# Designing an antibody Fv against a Bacteroidaceae HTH protein

The target is an HTH domain-containing protein from Bacteroidaceae.

Target sequence (residues named without a prefix): MNTLVQLHRILELHQLIRSERTGHYTDLAAKLHVSVRTISNYFDELREMGAKIGFDELHTTYYYKNGFDMVYRFEIKVSSTEDNMLREEPTRISDG

Starting Fv (heavy chain H: and light chain L:, each numbered sequentially): VH: EVQLQESGAELMKPGASVKISCKATGYDIASFWTEWIKQRPGHSLEWIGEILKSENEEYYNEKVKGKVTFTADASSNTAYMQLSSLTSEDSAVYYCARNDLGSSYWGQGTTLTVSS VL: DIELTQSPATLSVTPGDSVSLSCRASQSVNNYLHWYQQKSHESPRLLIKYASTLMSGIPSRFSGSGSGTDFTLSINSVETEDFGVYFCQQSHSNVYTFGGGTKLDIK

Computed backbone of the complex, before any changes:
Amino acid sequence: MNTLVQLHRILELHQLIRSERTGHYTDLAAKLHVSVRTISNYFDELREMGAKIGFDELHTTYYYKNGFDMVYRFEIKVSSTEDNMLREEPTRISDG
Amino acid sequence: EVQLQESGAELMKPGASVKISCKATGYDIASFWTEWIKQRPGHSLEWIGEILKSENEEYYNEKVKGKVTFTADASSNTAYMQLSSLTSEDSAVYYCARNDLGSSYWGQGTTLTVSS
Amino acid sequence: DIELTQSPATLSVTPGDSVSLSCRASQSVNNYLHWYQQKSHESPRLLIKYASTLMSGIPSRFSGSGSGTDFTLSINSVETEDFGVYFCQQSHSNVYTFGGGTKLDIK
């Protein structure tokens, strides 16, 4: 639950930077309902992933200086009762 | 107003080292990326690298690794580029720059001449 | 490194002409392609960021288009102050590169 909330917030931050609609650090903290320190930690995580991040005073926004894009793939699977039954039935199968 | 002022022209011998400065006015140089660009006479612009002091981030063109070192001093609001083991191929104009989304600021250029 | 090839090397035009300058990347840079102008004895000036975004203070006669590998800088009705060299630059990779430049000369 807490991990999924952090992932959602980092993805939201990523989209704000990508769309160039962040404001200052304090605006981001308000938008994402976190502390300024947490925003700083999220920026560090994005930088560790390879992002170069600049700040533009004229538009009051952070932005990506390089071609960084975040591609997430994750999968949630629920083990089926069929898998358990198949493992419990093998006594009838004599082949290897 | 934002300005970048570079150090003056340098005449150097092969094998020496030089440190070019880029003093910012109108903003905190540590909080923004400083770009370093080389231009040899009759040649295109060549990106050397960039520094963001506040985040301790530095990127160098692979072709200049071991030759170039970036630093920045928040108290003097100045970025520096040091070139070592100078050769005639290092003779060029060197620019510092800050390029934002909507604004572009460049130093006036520092001419470096390396001759024996 | 991503190579940028600019063409033509030189364009000779009369003030009032409209021109297009080409930049081709050796691989996709998406829209991370920027255009600079350098006049004689001056520092470069950034004209366009991200293929098509005009920088503050740049006249509207300048425009940029393209994405991926093929990019164009257009100048509608060239003025005398527009003569100089134009460079493209990519920032898609961590190692930025410039094109060889296109010189815009008076005919």
């Amino acid at each position: 639950m807490n991990t999924l909330v952090q992932l959602h917030r980092i993805l939201e931050l990523h989209q704000l930077i990508r769309s160039e609609r962040t404001g200052h650090y304090t605006d981001l903290a308000a938008k994402l309902h976190v502390s300024v320190r947490t925003i700083s930690n999220y920026f560090d995580e994005l930088r560790e992933m390879g992002a170069k991040i600049g700040f533009d005073e004229l538009h009051t926004t952070y932005y990506y200086k390089n071609g960084f894009d975040m591609v997430y793939r994750f999968e949630i699977k629920v083990s089926s009762t069929e898998d358990n039954m198949l493992r419990e039935e093998p006594t009838r199968i004599s082949d290897g | 107003e934002v300005q970048l002022q570079e150090s003056g022209a340098e005449l150097m011998k092969p094998g020496a080292s030089v440190k070019i400065s880029c003093k910012a006015t109108g903003y905190d140089i540590a909080s923004f990326w400083t770009e370093w660009i080389k231009q040899r006479p009759g040649h295109s612009l060549e990106w050397i690298g960039e520094i963001l002091k506040s985040e301790n981030e530095e990127y160098y063109n692979e072709k200049v690794k071991g030759k170039v070192t970036f630093t920045a001093d928040a108290s003097s609001n100045t970025a520096y580029m040091q070139l070592s083991s100078l050769t005639s191929e290092d003779s060029a104009v060197y620019y510092c720059a800050r390029n934002d989304l909507g604004s572009s600021y460049w130093g006036q250029g520092t001419t470096l001449t390396v001759s024996s | 490194d991503i190579e940028l090839t600019q063409s033509p090397a030189t364009l000779s035009v009369t003030p009032g002409d409209s021109v297009s300058l080409s930049c081709r990347a050796s691989q996709s840079v998406n829209n991370y392609l920027h255009w600079y102008q350098q006049k004689s004895h001056e520092s470069p000036r950034l004209l366009i960021k991200y293929a098509s975004t005009l920088m503050s203070g740049i006249p509207s006669r300048f425009s940029g288009s393209g994405s991926g590998t093929d990019f164009t800088l257009s100048i509608n009705s060239v003025e005398t102050e527009d003569f100089g060299v134009y460079f493209c630059q990519q920032s898609h990779s961590n190692v930025y590169t410039f094109g060889g430049g296109t010189k815009l000369d008076i005919k």

All structures and binding effects described here are computed predictions, not laboratory measurements.

## 1. What does H:Leu101Arg/L:Tyr32Pro/L:Lys49Leu do?

Result: The variant is predicted to bind far worse than the starting design, which remains the baseline.

In CDR-H3, H:Arg101 keeps leucine's neighbours and adds a salt bridge to target Glu20. In CDR-L1, however, proline gives up L:Tyr32's packing along target Lys65, Asn66 and Gly67 and its hydrogen bond to the Asn66 backbone. Framework position L:49 makes no lasting contact either way. Losing the tyrosine is a plausible cause, though the changes are not separated.

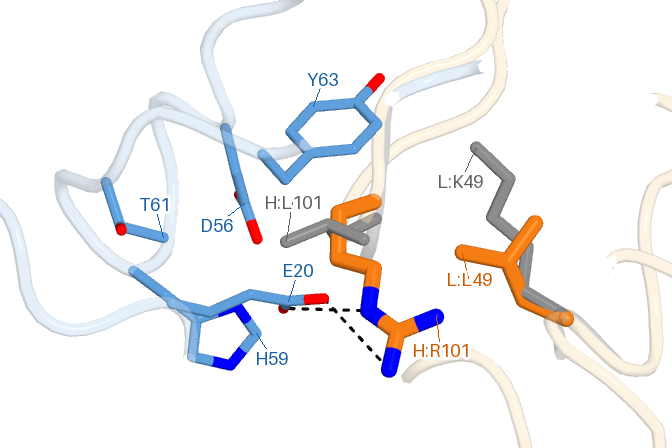
H:Leu101Arg and L:Lys49Leu, with old side chains in gray, new ones in orange and target Glu20, Asp56, His59, Thr61 and Tyr63 in blue. Dashes in these pictures mark polar contacts in a single prediction; the text goes by what most predictions agree on, which may be fewer bonds.

## 2. How does L:Ser91Tyr fare?

Result: It underperforms badly in silico and is dropped.

This CDR-L3 serine hydrogen-bonds to the backbone of target Lys65, whereas tyrosine only rests against that residue. The bonds from H:Gly102 to target Asp56 and from L:Tyr32 to target Asn66 also vanish, suggesting a wider disturbance.

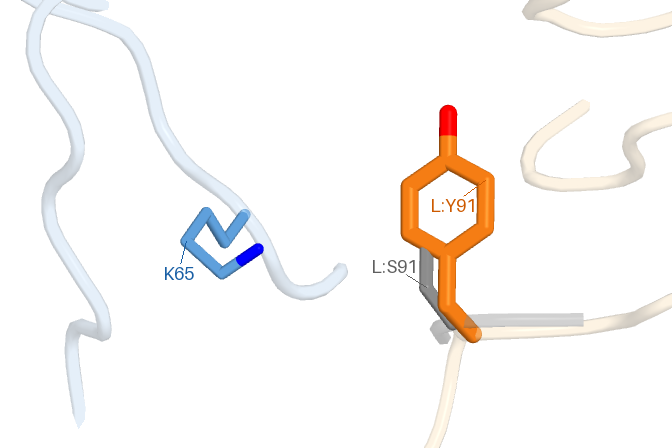
L:Ser91Tyr beside target Lys65.

## 3. What happens with H:Gly102Ser?

Result: The predicted effect is positive, and this variant becomes the baseline.

Glycine in CDR-H3 offers target Asp56 only a backbone hydrogen bond. Serine keeps it, adds side-chain bonds to Asp56 and His59, and touches Leu58. Next door, H:Leu101's backbone bond moves from target Asp56 to Tyr63. A small hydroxyl seems well matched to this polar spot.

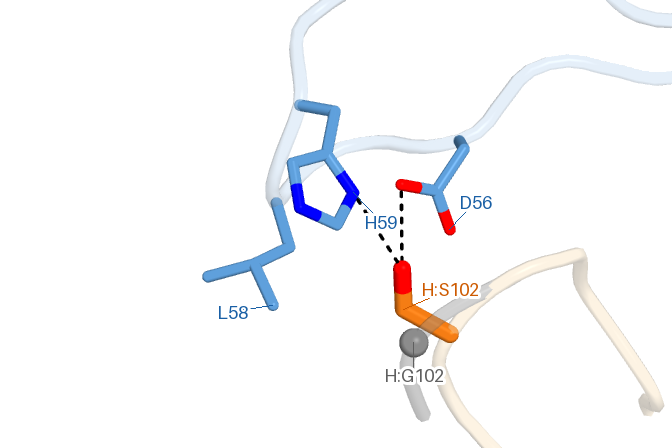
H:Gly102Ser with target Asp56, Leu58 and His59.

## 4. What is the effect of L:Ser91Phe?

Result: The change is predicted to be harmless but no help, so the baseline stays.

Phenylalanine only grazes target residues 65 to 67. As with tyrosine, both serine's bond to Lys65 and L:Tyr32's bond to Asn66 disappear, so those losses alone are unlikely to explain variant 2. Tyrosine's extra hydroxyl or the different baseline may matter.

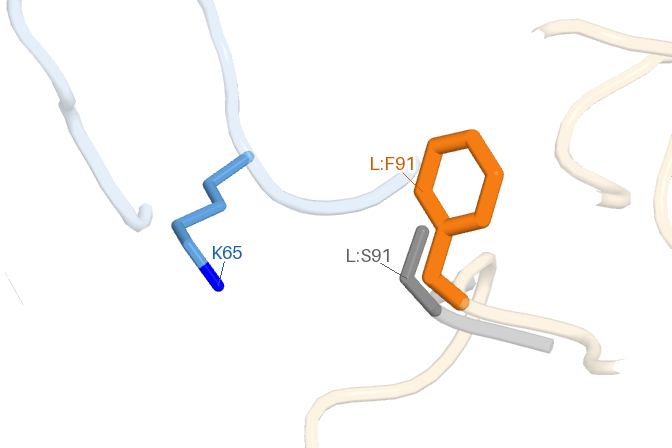
L:Ser91Phe beside target Lys65.

## 5. How does H:Ser102Arg compare?

Result: By the model, the variant is far less likely to bind, and serine stays.

Arginine forms salt bridges with target Glu20 and Asp56, but abandons serine's hydrogen bonds to Asp56 and His59 and its contact with Leu58. H:Leu101 also loses its bond to target Tyr63. Complementary charge apparently cannot replace the close fit of a short side chain.

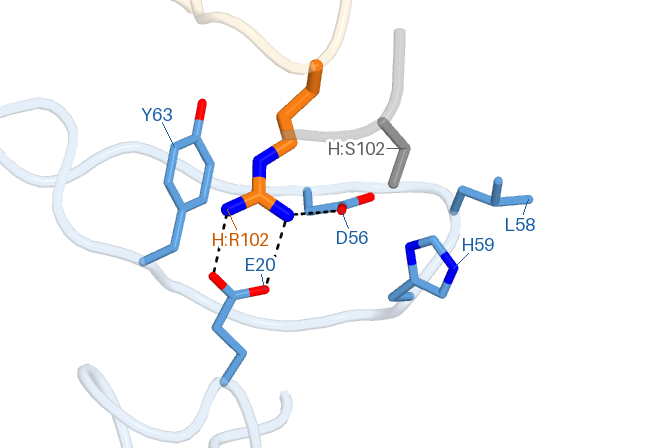
H:Ser102Arg with target Glu20, Asp56, Leu58, His59 and Tyr63.

## 6. What does H:Leu52Gln do?

Result: The predicted effect is neutral, and the change is not kept.

This CDR-H2 leucine just brushes target Ile53, and glutamine finds no steady partner, as might be expected at the rim. The salt bridge between H:Glu35 and target Lys65 also drops out, with no evident cost.

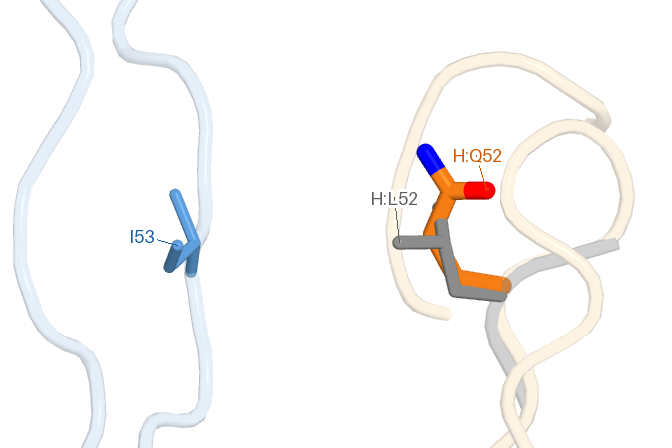
H:Leu52Gln near target Ile53.

## 7. What comes of H:Ile29Val/L:His92Tyr/L:Asn94Leu?

Result: This variant outperforms the baseline in silico, and all three changes carry forward.

In CDR-L3, L:Leu94 trades a hydrogen bond to target Asn66 for packing, while keeping its contact and backbone bond with Lys52. Leucine may suit the hydrocarbon stem of that lysine. L:Tyr92 preserves histidine's contacts with target Gly67, and H:29 in CDR-H1 stays out of the interface. The gain comes despite a lost salt bridge between H:Glu57 and target Arg47, and cannot be assigned to any one change.

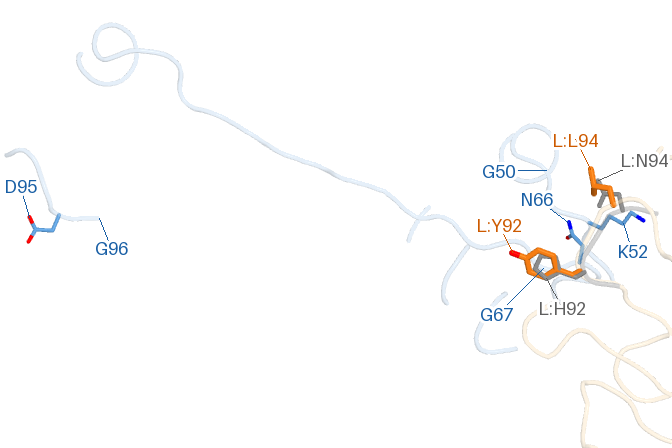
L:Asn94Leu and L:His92Tyr among target residues including Lys52, Asn66 and Gly67.

## 8. How does H:Glu57Ile/H:Asp100Glu/L:Tyr96Met fare?

Result: It is predicted to bind worse and is set aside.

H:Asp100 in CDR-H3 sits near the like-charged target Asp56, whereas the longer glutamate bonds with Tyr63 and Lys65. That looks attractive, but H:Glu50 loses its own salt bridge to Lys65, perhaps through competition. In CDR-L3, methionine gives up L:Tyr96's hydrogen bond to the Lys65 backbone, although L:Ser91 gains one. H:Ile57 leans on target Arg47 as glutamate did. The individual effects remain unresolved.

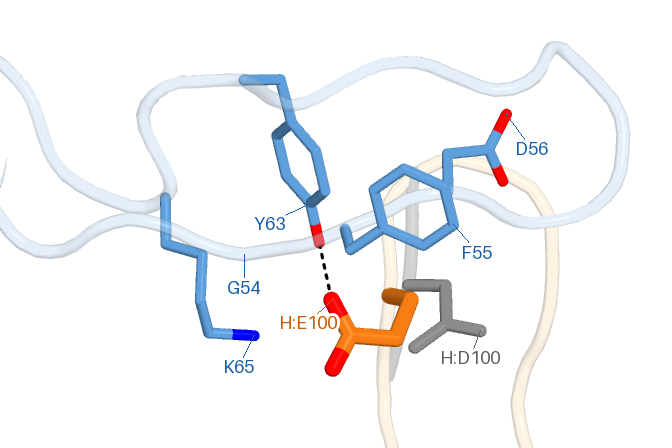
H:Asp100Glu with target Gly54, Phe55, Asp56, Tyr63 and Lys65.

## 9. What happens with H:Glu35Arg?

Result: The change is predicted to be very harmful, so glutamate stays.

H:Glu35 in CDR-H1 forms a salt bridge with target Lys65. With arginine there, the model cannot place the binder reliably, so the new contacts are unknown. Repulsion from the lysine and added bulk are reasonable suspects.

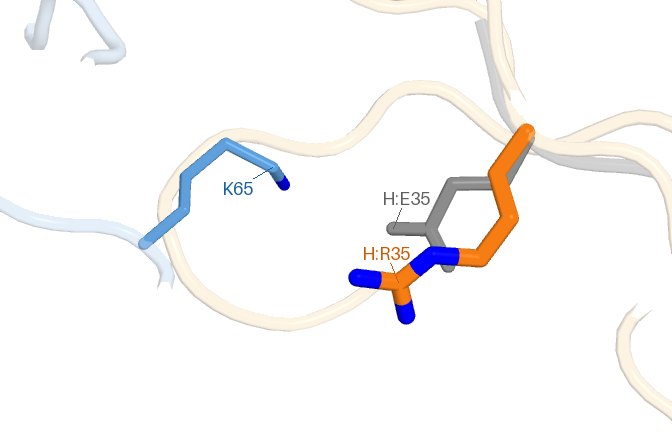
H:Glu35Arg, laid onto the baseline's pose, with target Lys65.

## 10. What is the effect of H:Phe32His/L:Ser91Thr/L:Ser93Lys?

Result: The predicted effect is strongly negative, and the baseline holds.

H:Phe32 in CDR-H1 lies against target Phe55 and Glu57, which the smaller, more polar histidine hardly reaches. Both light-chain positions make only glancing contacts, with L:93 shifting from target Asn66 toward Asp95 and Gly96. Nearby, L:Leu94 and L:Tyr96 lose their hydrogen bonds to target Lys52 and Lys65, while H:Glu57 regains its salt bridge to Arg47. Weaker aromatic packing or a disturbed CDR-L3 could be responsible.

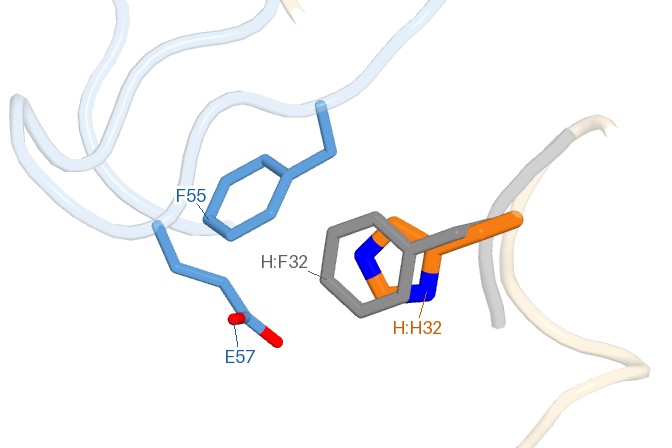
H:Phe32His with target Phe55 and Glu57.

## 11. How does L:Tyr32Arg compare?

Result: The variant is predicted to bind better and becomes the baseline.

Arginine keeps tyrosine's packing against target Asn66 and Gly67 and its bond to the Asn66 backbone, then adds a bond to the Tyr64 backbone. Its long side chain ends in several hydrogen-bond donors, which probably suit the backbone carbonyls along this stretch.

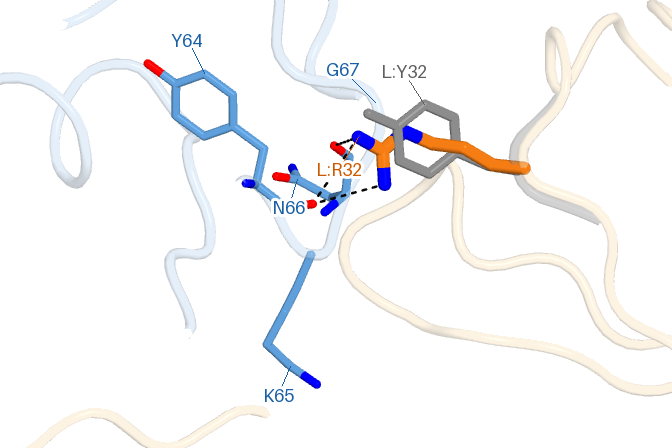
L:Tyr32Arg alongside target Tyr64, Lys65, Asn66 and Gly67.

## 12. What does H:Phe32Ser/H:Ser102Asn/L:Tyr92Asn do?

Result: It underperforms by a wide margin in silico and is discarded.

H:Ser32 loses touch with target Phe55 and Glu57. L:Asn92 keeps the backbone bond to target Gly67 but loses tyrosine's packing there and at Gly96. H:Asn102 still bonds to target Asp56 and His59, though without serine's backbone bond or Leu58 contact. Other losses include H:Arg98's salt bridge to target Glu57. Removing both aromatic rings may be costly, but any of the changes could contribute.

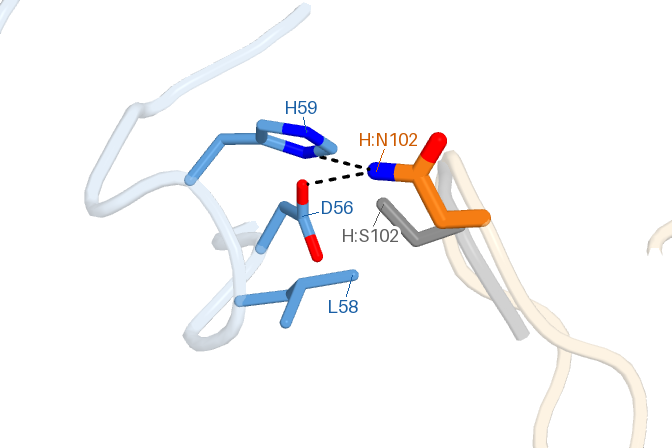
H:Ser102Asn with target Asp56, Leu58 and His59.

## 13. What comes of H:Asp100Pro?

Result: Binding is far less likely, by the model, and aspartate stays.

Proline removes the like-charge pairing with target Asp56 but makes no lasting contact itself. Its neighbour H:Leu101 loses backbone bonds to target Asp56 and Tyr63, and new contacts with Arg47 and Gly67 elsewhere do not compensate. Proline's rigid ring probably bends CDR-H3 away from a useful shape.

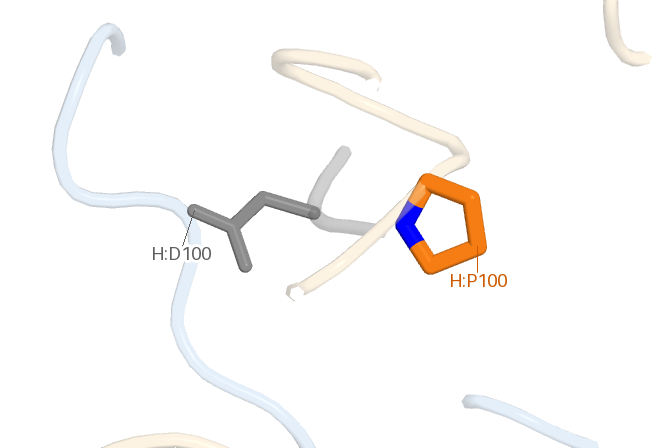
H:Asp100Pro, with the baseline laid onto the variant's pose and no target residue near enough to draw.

## 14. How does H:Glu50Lys fare?

Result: The variant is predicted to bind much worse and is not kept.

H:Glu50 in CDR-H2 forms salt bridges with both target Lys52 and Lys65. The variant yields no trustworthy bound structure, but a positive charge between these lysines would be expected to repel them, echoing H:Glu35Arg.

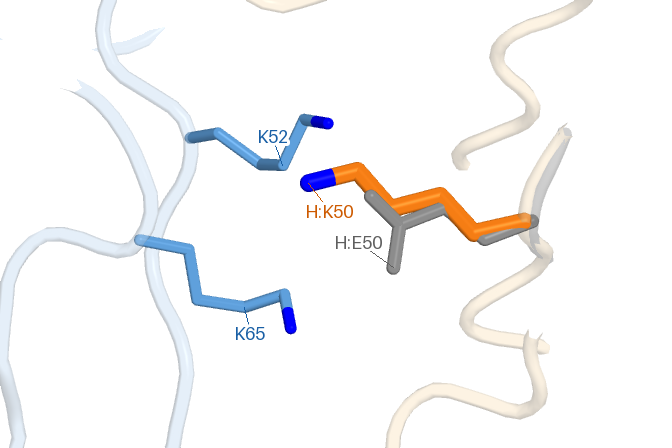
H:Glu50Lys, laid onto the baseline's pose, with target Lys52 and Lys65.

## 15. What happens with H:Ser102Gln/L:Tyr92Arg/L:Tyr96Asn?

Result: The combination is predicted to be very harmful, leaving the baseline in place.

It replaces the serine that bonds to target Asp56 and His59, the L:92 ring against Gly67 and Gly96, and the L:96 tyrosine that engages Lys52 and the Lys65 backbone. The modelled complex is too uncertain to show which contacts survive or which change matters most.

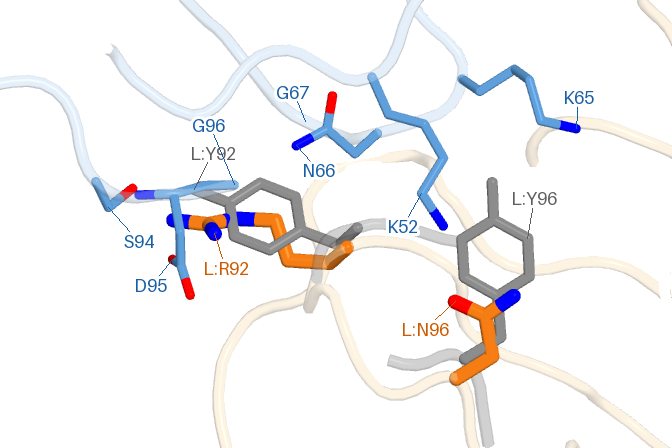
L:Tyr92Arg and L:Tyr96Asn, laid onto the baseline's pose, with target residues including Lys52, Lys65, Gly67 and Gly96.

## 16. What is the effect of L:Ser91Ala?

Result: Predicted binding is essentially unchanged, and serine stays.

In this baseline, L:Ser91 only skims target Lys65, Asn66 and Gly67, and alanine does the same. The hydroxyl appears dispensable here.

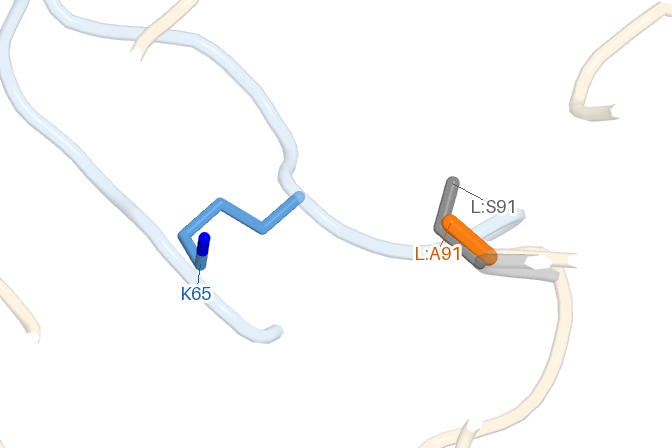
L:Ser91Ala beside target Lys65.

## What does this target want from a binder?

The best design is variant 11, which carries H:Ile29Val/H:Gly102Ser/L:Tyr32Arg/L:His92Tyr/L:Asn94Leu. It is predicted to bind far better than the start, with a confidently modelled interface.

Final sequence: VH: EVQLQESGAELMKPGASVKISCKATGYDVASFWTEWIKQRPGHSLEWIGEILKSENEEYYNEKVKGKVTFTADASSNTAYMQLSSLTSEDSAVYYCARNDLSSSYWGQGTTLTVSS VL: DIELTQSPATLSVTPGDSVSLSCRASQSVNNRLHWYQQKSHESPRLLIKYASTLMSGIPSRFSGSGSGTDFTLSINSVETEDFGVYFCQQSYSLVYTFGGGTKLDIK

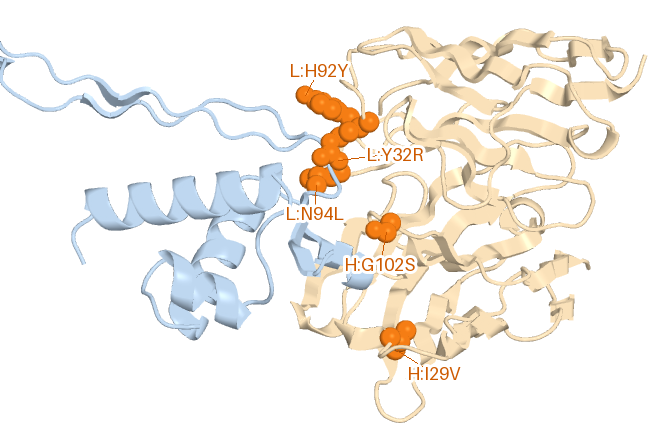
The final complex, with the target in pale blue, the binder in pale orange and side chains that differ from the start as orange spheres.

The predictions favor acidic side chains at H:35 and H:50, facing the target's Lys52 and Lys65 patch. H:Trp33, H:Tyr59, L:Leu94 and L:Tyr96 supply aromatic and nonpolar packing around it. Along target residues 64 to 67, the model prefers hydrogen bonds to the backbone, made by the side chains of L:Arg32 and L:Tyr96 and the main chain of L:Tyr92.

Near target Asp56 and His59, the predictions favor a small hydroxyl at H:102 and a CDR-H3 shape that preserves H:Leu101's backbone bonding. Phenylalanine at H:32 appears to suit target Phe55 and Glu57, though the evidence for it, as for L:92, L:94 and L:96, comes only from combined changes.

The model disfavors positive charge at H:35 or H:50, proline at H:100, arginine at H:102 and tyrosine at L:91. It tolerates alanine or phenylalanine at L:91 and glutamine at H:52, without gain. Across these variants, a new salt bridge is a poor trade for existing hydrogen bonds and close packing.